# A nanobody against a DUF6429 protein, one substitution at a time

The starting design is a 121-residue nanobody set against a bacterial DUF6429 domain-containing protein. Every structure and effect described here comes from computation, with nothing measured.

Target sequence: MRCDEDKVNDAVLALLMLTAHEEGEFAARAWKGHDWDVLNRLHEKGFIGDPVSKAKSVLLTPAGLAKGRKLFEELFAKPS

Starting design: QVQLQESGGGLVQPGGSLRLSCAASGFPLSSYEMEWVRQAPGEGREWVSSITPGDGITWYADSVKGRFTIARDNVKNTLYLLMDSLKSDDTAVYYCAKLEIDEYGNFRFYWGQGTQVTVSS

Backbone model:
């Protein structure tokens, strides 16, 4: 199956918002339940902490949280 | 030992420009995500901008997008925030921060002392 990796990265980053909870004013943690290759790419781009850890969640960096919230609204949020 | 020292703040009129600097020591800037964060009087801290390690992808809060530019100089090991079209709402203490993630996936932020930016006529 051929896919646009950038669109896949965006979709996964947006989906991380579903389980994100704030851990401070501009950081959050989210559940790791996504493809490892995508999580590694998001980490390489600076949007999440290292997914290779014993925790079941990853930290969303300030950049990742900002981008993820925007993408979630664009892709998944219902109009109010 | 990680140290961050901000400078370049001051009093400026609305519509003016400033360049903030953050001199870093103890680590190479390009290896870590770096942040600008600001705190207005009586308010919580507000994230302003990030630059990612390596490729240096930049992100901005909506409130500053198009007016502020984050940049780094790896030779001087200095982070910059170029602020244009300043507004009174930009008045705050500006901090640079180094983001470090430990082996357990926890954030650790190293903060500078901050530099005051005041936008007033």
């Amino acid at each position: 199956m051929r896919c646009d990796e950038d669109k896949v990265n965006d979709a996964v980053l947006a989906l991380l918002m579903l389980t994100a909870h704030e851990e401070g004013e501009f950081a959050a943690r989210a559940w790791k339940g996504h493809d490892w290759d995508v999580l590694n790419r998001l980490h390489e781009k600076g949007f999440i902490g290292d997914p290779v850890s014993k925790a079941k969640s990853v930290l969303l960096t300030p950049a990742g949280l900002a981008k993820g919230r925007k993408l979630f609204e664009e892709l998944f949020a219902k109009p109010s | 030992q990680v140290q961050l020292q901000e400078s370049g703040g001051g009093l400026v009129q609305p519509g003016g420009s400033l360049r903030l600097s953050c001199a870093a020591s103890g680590f190479p800037l390009s290896s870590y995500e770096m942040e600008w964060v600001r705190q207005a009087p009586g308010e919580g801290r507000e994230w302003v901008s990030s630059i990612t390690p390596g490729d240096g992808i930049t992100w901005y809060a909506d409130s500053v997008k198009g007016r502020f530019t984050i940049a780094r100089d790896n030779v001087k090991n200095t982070l910059y925030l170029l602020m244009d079209s300043l507004k009174s709402d930009d008045t705050a203490v500006y901090y640079c921060a180094k983001l470090e993630i430990d082996e357990y996936g926890n954030f650790r932020f190293y903060w500078g002392q901050g530099t005051q930016v005041t936008v007033s006529s």

Numbering runs sequentially along each chain, without an antibody scheme. The nanobody's framework residues Val37, Arg45, Trp47 and Trp111 gather around target Phe26, joined by Phe109 from CDR3, and Arg45 forms a salt bridge with target Glu25. Binder Glu35, Trp47 and Phe109 meet the target helix at Pro62, while Trp59 lies against target Phe47 and Ala63. Gly105 and Phe107 in CDR3 add further contacts.

Each mutant changes the binder and is compared with the current lead, the best design so far.

## Phe107 to Met

How does this substitution change binding?

Result: It erodes predicted binding. In CDR3, Phe107 rests on target Ala27, Leu59, Leu60 and Thr61, whereas the mutant cannot be placed reliably. A flexible chain may cover this patch less well than a flat ring.

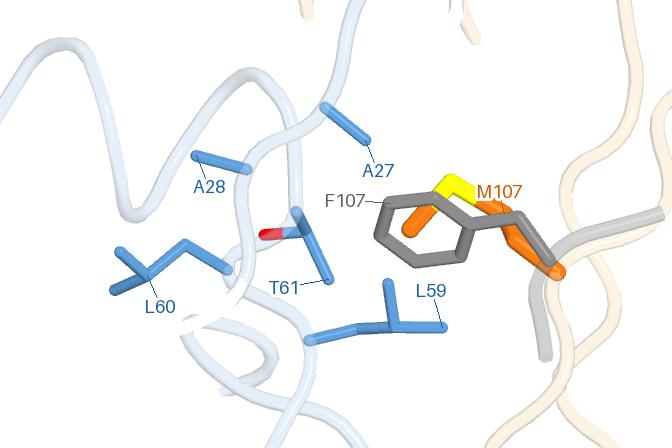
Phe107 to Met, with the old side chain in gray, the new one in orange, and target Ala27, Ala28, Leu59, Leu60 and Thr61 in blue. These views use one predicted model apiece and draw its polar contacts as dashes; the text goes by what most predictions agree on, which may be fewer bonds.

## Ile101 to Leu

Is this mutant a tighter or looser binder than the current lead?

Result: Looser, as modelled. Ile101 in CDR3 only grazes target Gly49 and Asp50, yet leucine leaves the binding mode uncertain. Such light contacts do not explain the loss.

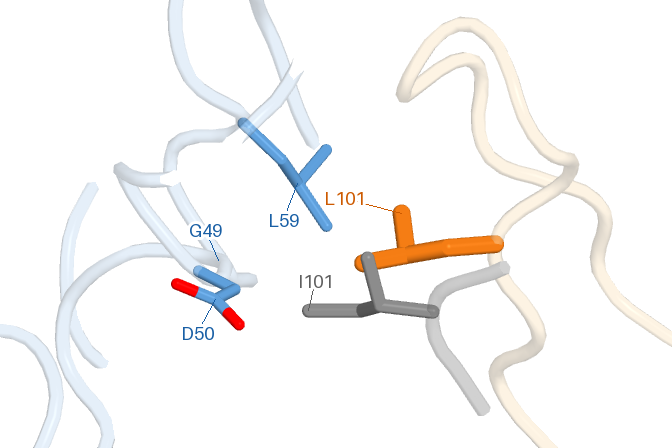
Ile101 to Leu, near target Gly49, Asp50 and Leu59.

## Phe109 to Gly

Does glycine here affect binding at all?

Result: Yes, it is predicted to weaken it. Phe109 spans target Phe26 and Pro62, and without its side chain no convincing complex emerges. The ring probably fills a hydrophobic space between the target's loop and helix.

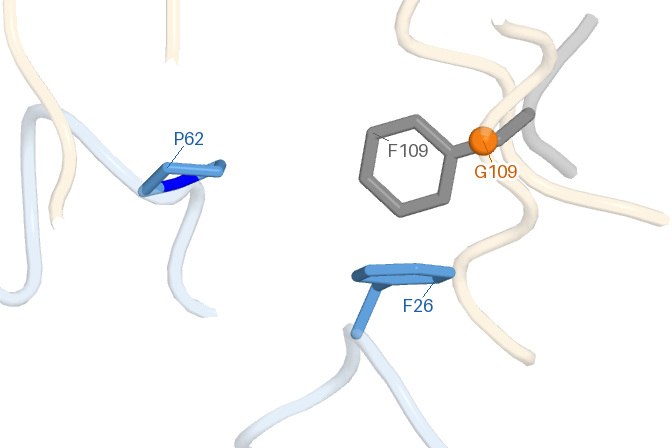
Phe109 to Gly, with target Phe26 and Pro62.

## Ser50 to Leu

What does leucine at this CDR2 position do to binding?

Result: It lowers computed affinity. Ser50 just brushes target Pro62, and the mutant's placement is doubtful. The larger side chain may crowd the interface.

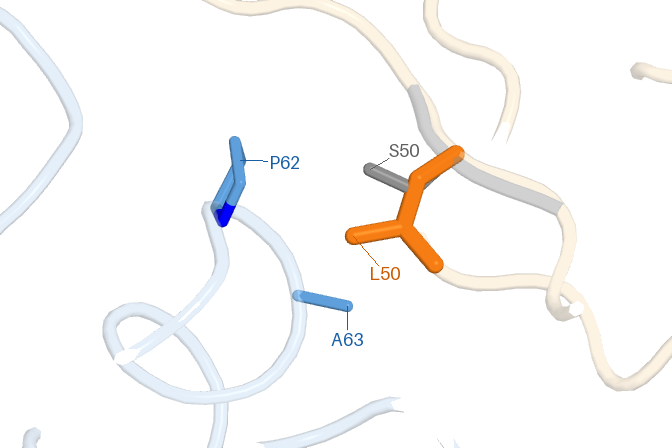
Ser50 to Leu, laid onto the earlier design's pose beside target Pro62 and Ala63.

## Glu33 to Lys

Does reversing this CDR1 charge make binding tighter or looser?

Result: Looser, by prediction. Glu33 makes glancing contact with target Gly46, Thr61 and Pro62, while the lysine mutant finds no dependable pose. None of those target residues is charged, so the contacts offer no clear reason.

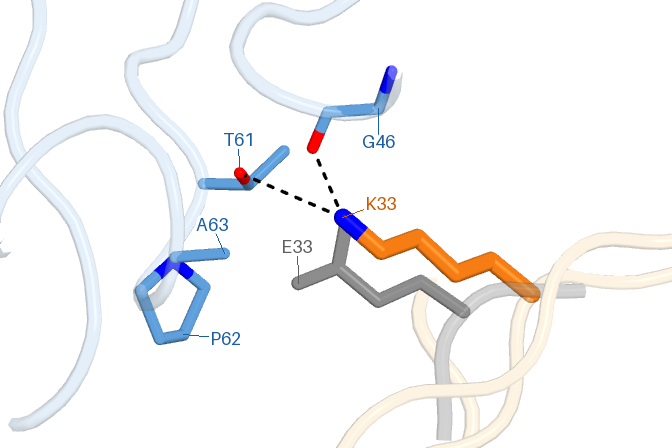
Glu33 to Lys, near target Gly46, Thr61, Pro62 and Ala63.

## Phe109 to Gln

Does glutamine here make any difference?

Result: Yes, it weakens modelled binding. The packing against target Phe26 and Pro62 gives way to an uncertain arrangement. Like glycine, a polar side chain seems a poor replacement for the ring.

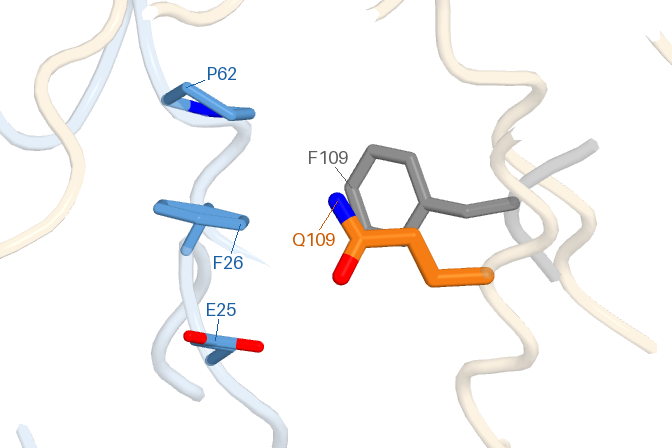
Phe109 to Gln, with target Glu25, Phe26 and Pro62.

## Gly105 to Gln

How does adding a side chain at this CDR3 position change binding?

Result: It greatly boosts predicted binding, and the mutant becomes the current lead. Gly105 offers only a hydrogen bond from its backbone to target Arg29. Gln105 instead packs against target Gly49, Val58 and Leu59 and hydrogen-bonds to the backbone of target Asp50 and Leu59. An amide can both donate and accept hydrogen bonds, which likely suits the exposed backbone of this loop and strand.

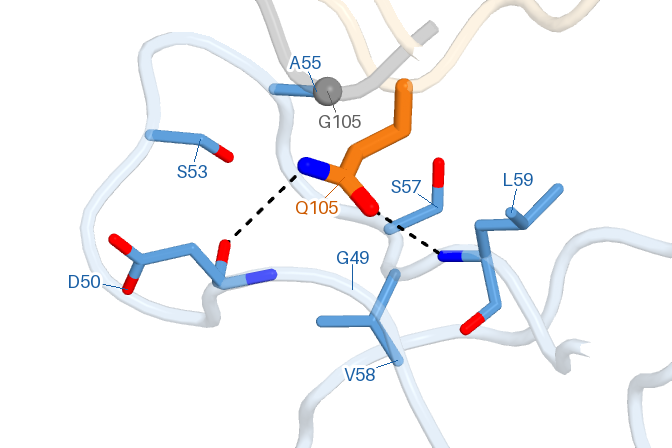
Gly105 to Gln, among target Gly49, Asp50, Ala55, Val58 and Leu59.

## Glu35 to Ser

Is the serine mutant tighter or looser than the current lead?

Result: It is predicted to be far looser. Glu35 in CDR1 leans on target Pro62, and with serine the nanobody has no well-defined placement. The shorter side chain may fail to reach the helix.

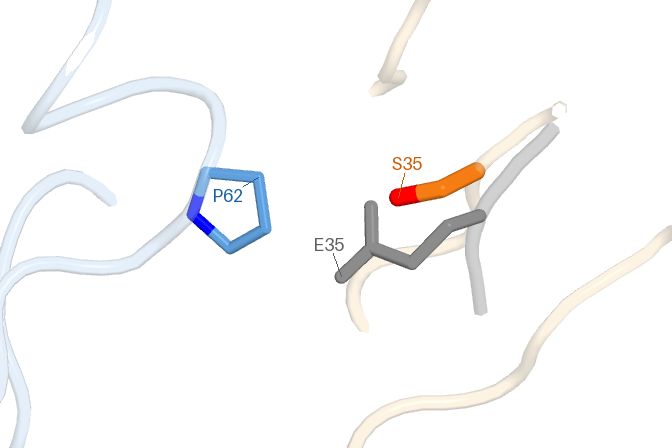
Glu35 to Ser, beside target Pro62.

## Gln105 to Phe

Does an aromatic ring here do anything to binding?

Result: Yes, it sharply weakens computed binding. Gln105 combines packing with hydrogen bonds to the backbone of target Asp50 and Leu59. Phenylalanine's side chain cannot make those bonds, and the mutant docks unreliably. Together with the glycine comparison, this suggests that the site rewards polar groups more than bulk.

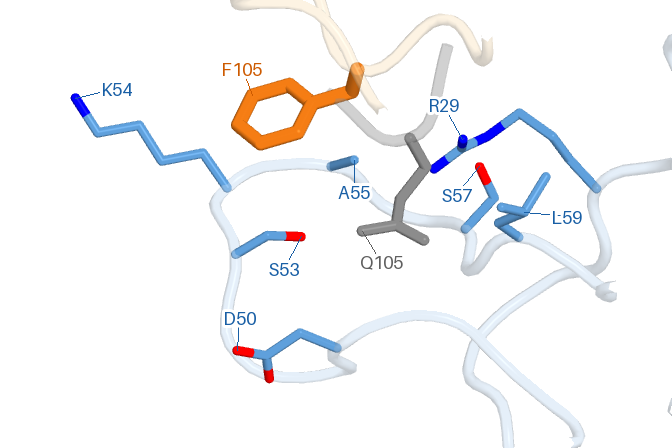
Gln105 to Phe, among target Arg29, Asp50, Lys54, Ala55 and Leu59.

## Leu99 to Ile

What happens to binding with this CDR3 substitution?

Result: Predicted binding erodes severely. Leu99 only skims target Leu59 and Pro62, yet the mutant yields no trustworthy complex. Branching nearer the backbone might disturb the loop, but the contacts do not account for so large an effect.

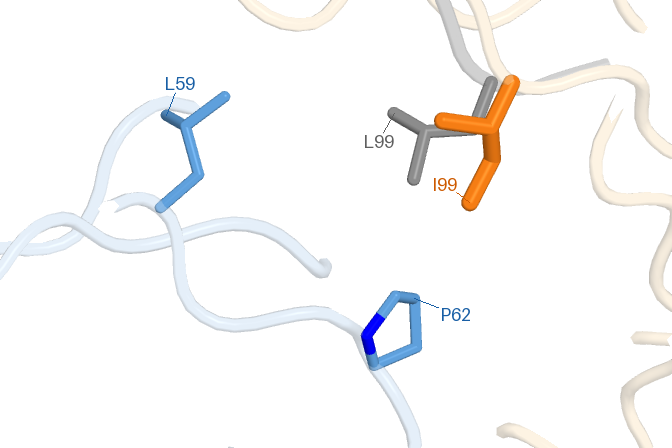
Leu99 to Ile, near target Leu59 and Pro62.

## Glu103 to Trp

Does tryptophan at this CDR3 position give a tighter or looser binder?

Result: A much looser one, as modelled. Glu103 engages target Lys54 through packing, a salt bridge and a hydrogen bond between backbones. Trp103 keeps no steady contact with the target. Binder Gln105 also loses its packing on target Leu59, and binder Asn106 its hydrogen bond to target Arg29, so the glutamate may help hold the whole loop in place.

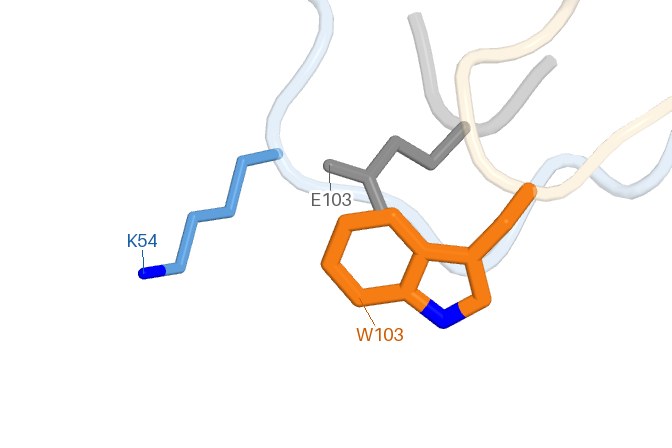
Glu103 to Trp, beside target Lys54.

## Phe109 to Val

Does valine here alter binding at all?

Result: Yes, it greatly weakens predicted binding. In the current lead, Phe109 contacts target Phe26, Ala27 and Pro62, while the valine mutant's pose is unresolved. With glycine, glutamine and valine all falling short, the ring's size and shape appear to matter beyond simple hydrophobicity.

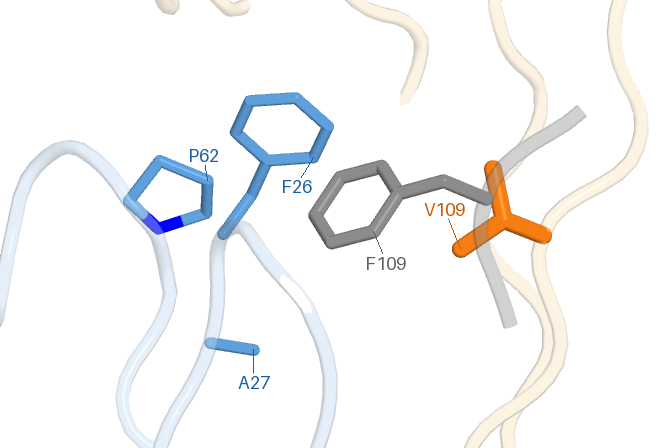
Phe109 to Val, with target Phe26, Ala27 and Pro62.

## Phe107 to Tyr

How does adding a hydroxyl to this ring change binding?

Result: It boosts computed binding, and Tyr107 joins Gln105 in the current lead. Phe107 lies against target Glu23, Gly24, Ala27 and Leu59, of which tyrosine keeps Ala27 and Leu59.

Its binder neighbors adjust too. Gln105 gains a hydrogen bond from its backbone to target Arg29 and trades packing on target Leu59 for Ala55, while Phe109 leaves target Ala27. The benefit may come from reseating CDR3 while retaining the ring that methionine lacks.

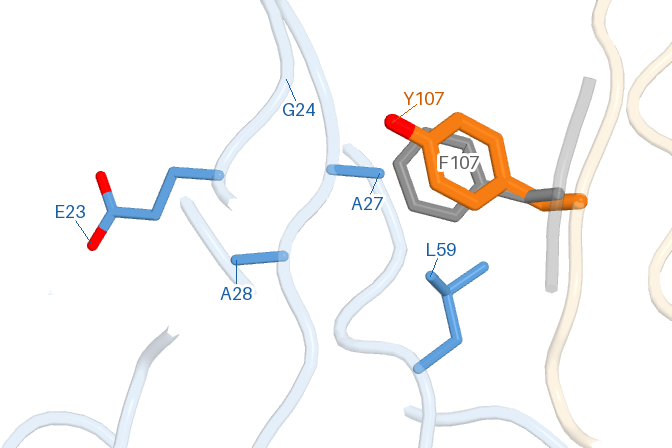
Phe107 to Tyr, with target Glu23, Gly24, Ala27, Ala28 and Leu59.

## Glu33 to Asp

Is binding tighter or looser with the shorter acid?

Result: Far looser, by prediction. Glu33 now rests on target Thr61, whereas the aspartate mutant cannot be positioned with confidence. Since the charge is unchanged, lost reach is a plausible cause.

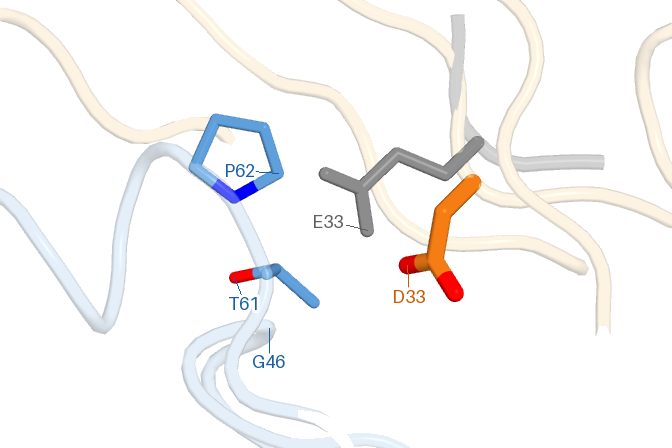
Glu33 to Asp, near target Gly46, Thr61 and Pro62.

## Glu33 to Tyr

Does tyrosine at the same position have any effect?

Result: Yes, it strengthens predicted binding and is carried into the current lead. Tyr33 keeps glutamate's contact with target Thr61 and also packs against target Gly46. A broad, neutral ring probably fits this uncharged patch better than glutamate, aspartate or lysine.

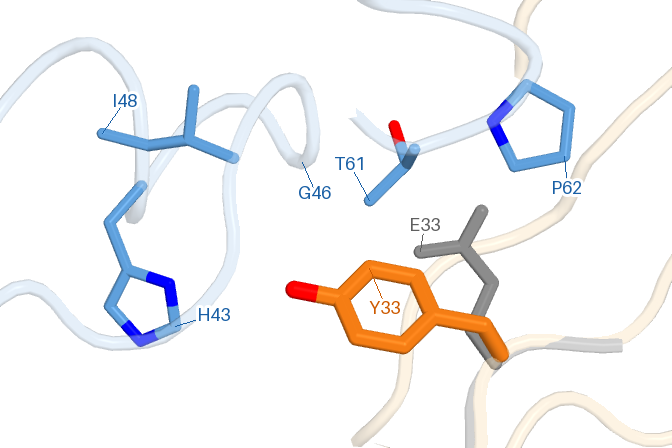
Glu33 to Tyr, among target His43, Gly46, Ile48, Thr61 and Pro62.

## Asn106 to Glu

How does an acid at this CDR3 position change binding?

Result: It leaves predicted binding about as it is, and the current lead keeps Asn106. Both residues make only faint contact with target Arg29, so the added charge apparently finds no useful salt bridge.

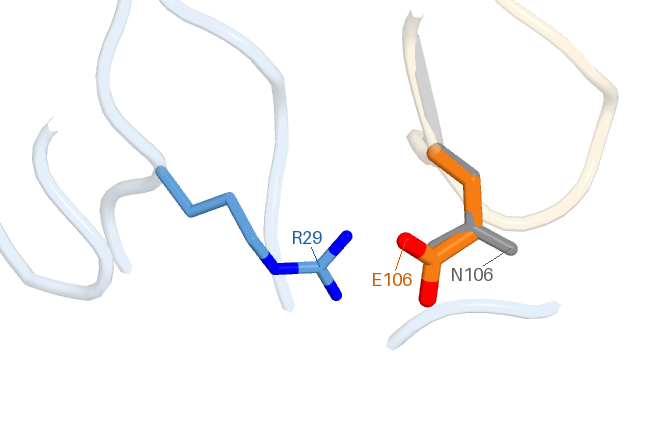
Asn106 to Glu, beside target Arg29.

## The design with Tyr33, Gln105 and Tyr107

The best design of the series combines Glu33 to Tyr, Gly105 to Gln and Phe107 to Tyr. It is predicted to bind far better than the start, with a confidently modelled interface.

Final design: QVQLQESGGGLVQPGGSLRLSCAASGFPLSSYYMEWVRQAPGEGREWVSSITPGDGITWYADSVKGRFTIARDNVKNTLYLLMDSLKSDDTAVYYCAKLEIDEYQNYRFYWGQGTQVTVSS

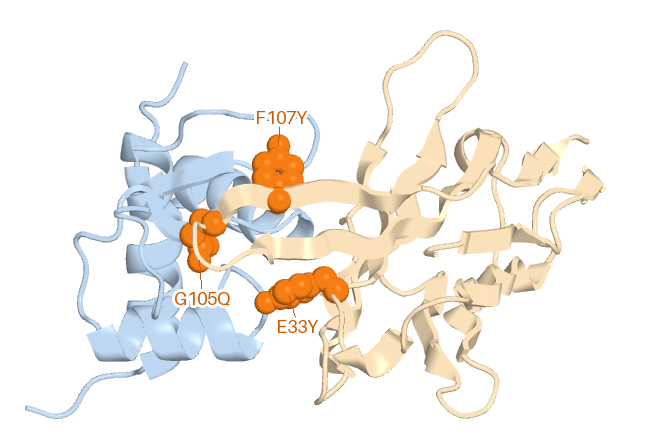
The whole final complex, with the target in pale blue, the binder in pale orange and the side chains that differ from the start as orange spheres.

## What this target wants from a binder

The predictions favor aromatic cover for target Phe26 and Pro62. Binder Phe109 touches both and outperforms every replacement tried. Framework Val37, Trp47 and Trp111 share the packing, and salt bridges link binder Arg45 to target Glu25 and binder Asp62 to target Lys70, though no mutant tests these framework positions.

Tyrosine is favored at binder position 107, over target Ala27 and Leu59, and at 33, over target Gly46 and Thr61. The middle of CDR3 calls for polar partners: Gln105 for the backbone of target Asp50 and Leu59, and Glu103 for target Lys54.

In the binder, the predictions argue against losing the rings at 107 or 109, placing bulky aromatics at 103 or 105, putting a charge at 33, shortening Glu35 to serine or enlarging Ser50 to leucine. Even exchanging leucine and isoleucine at 99 or 101 costs predicted affinity, so a light contact does not mean that a position is free to change.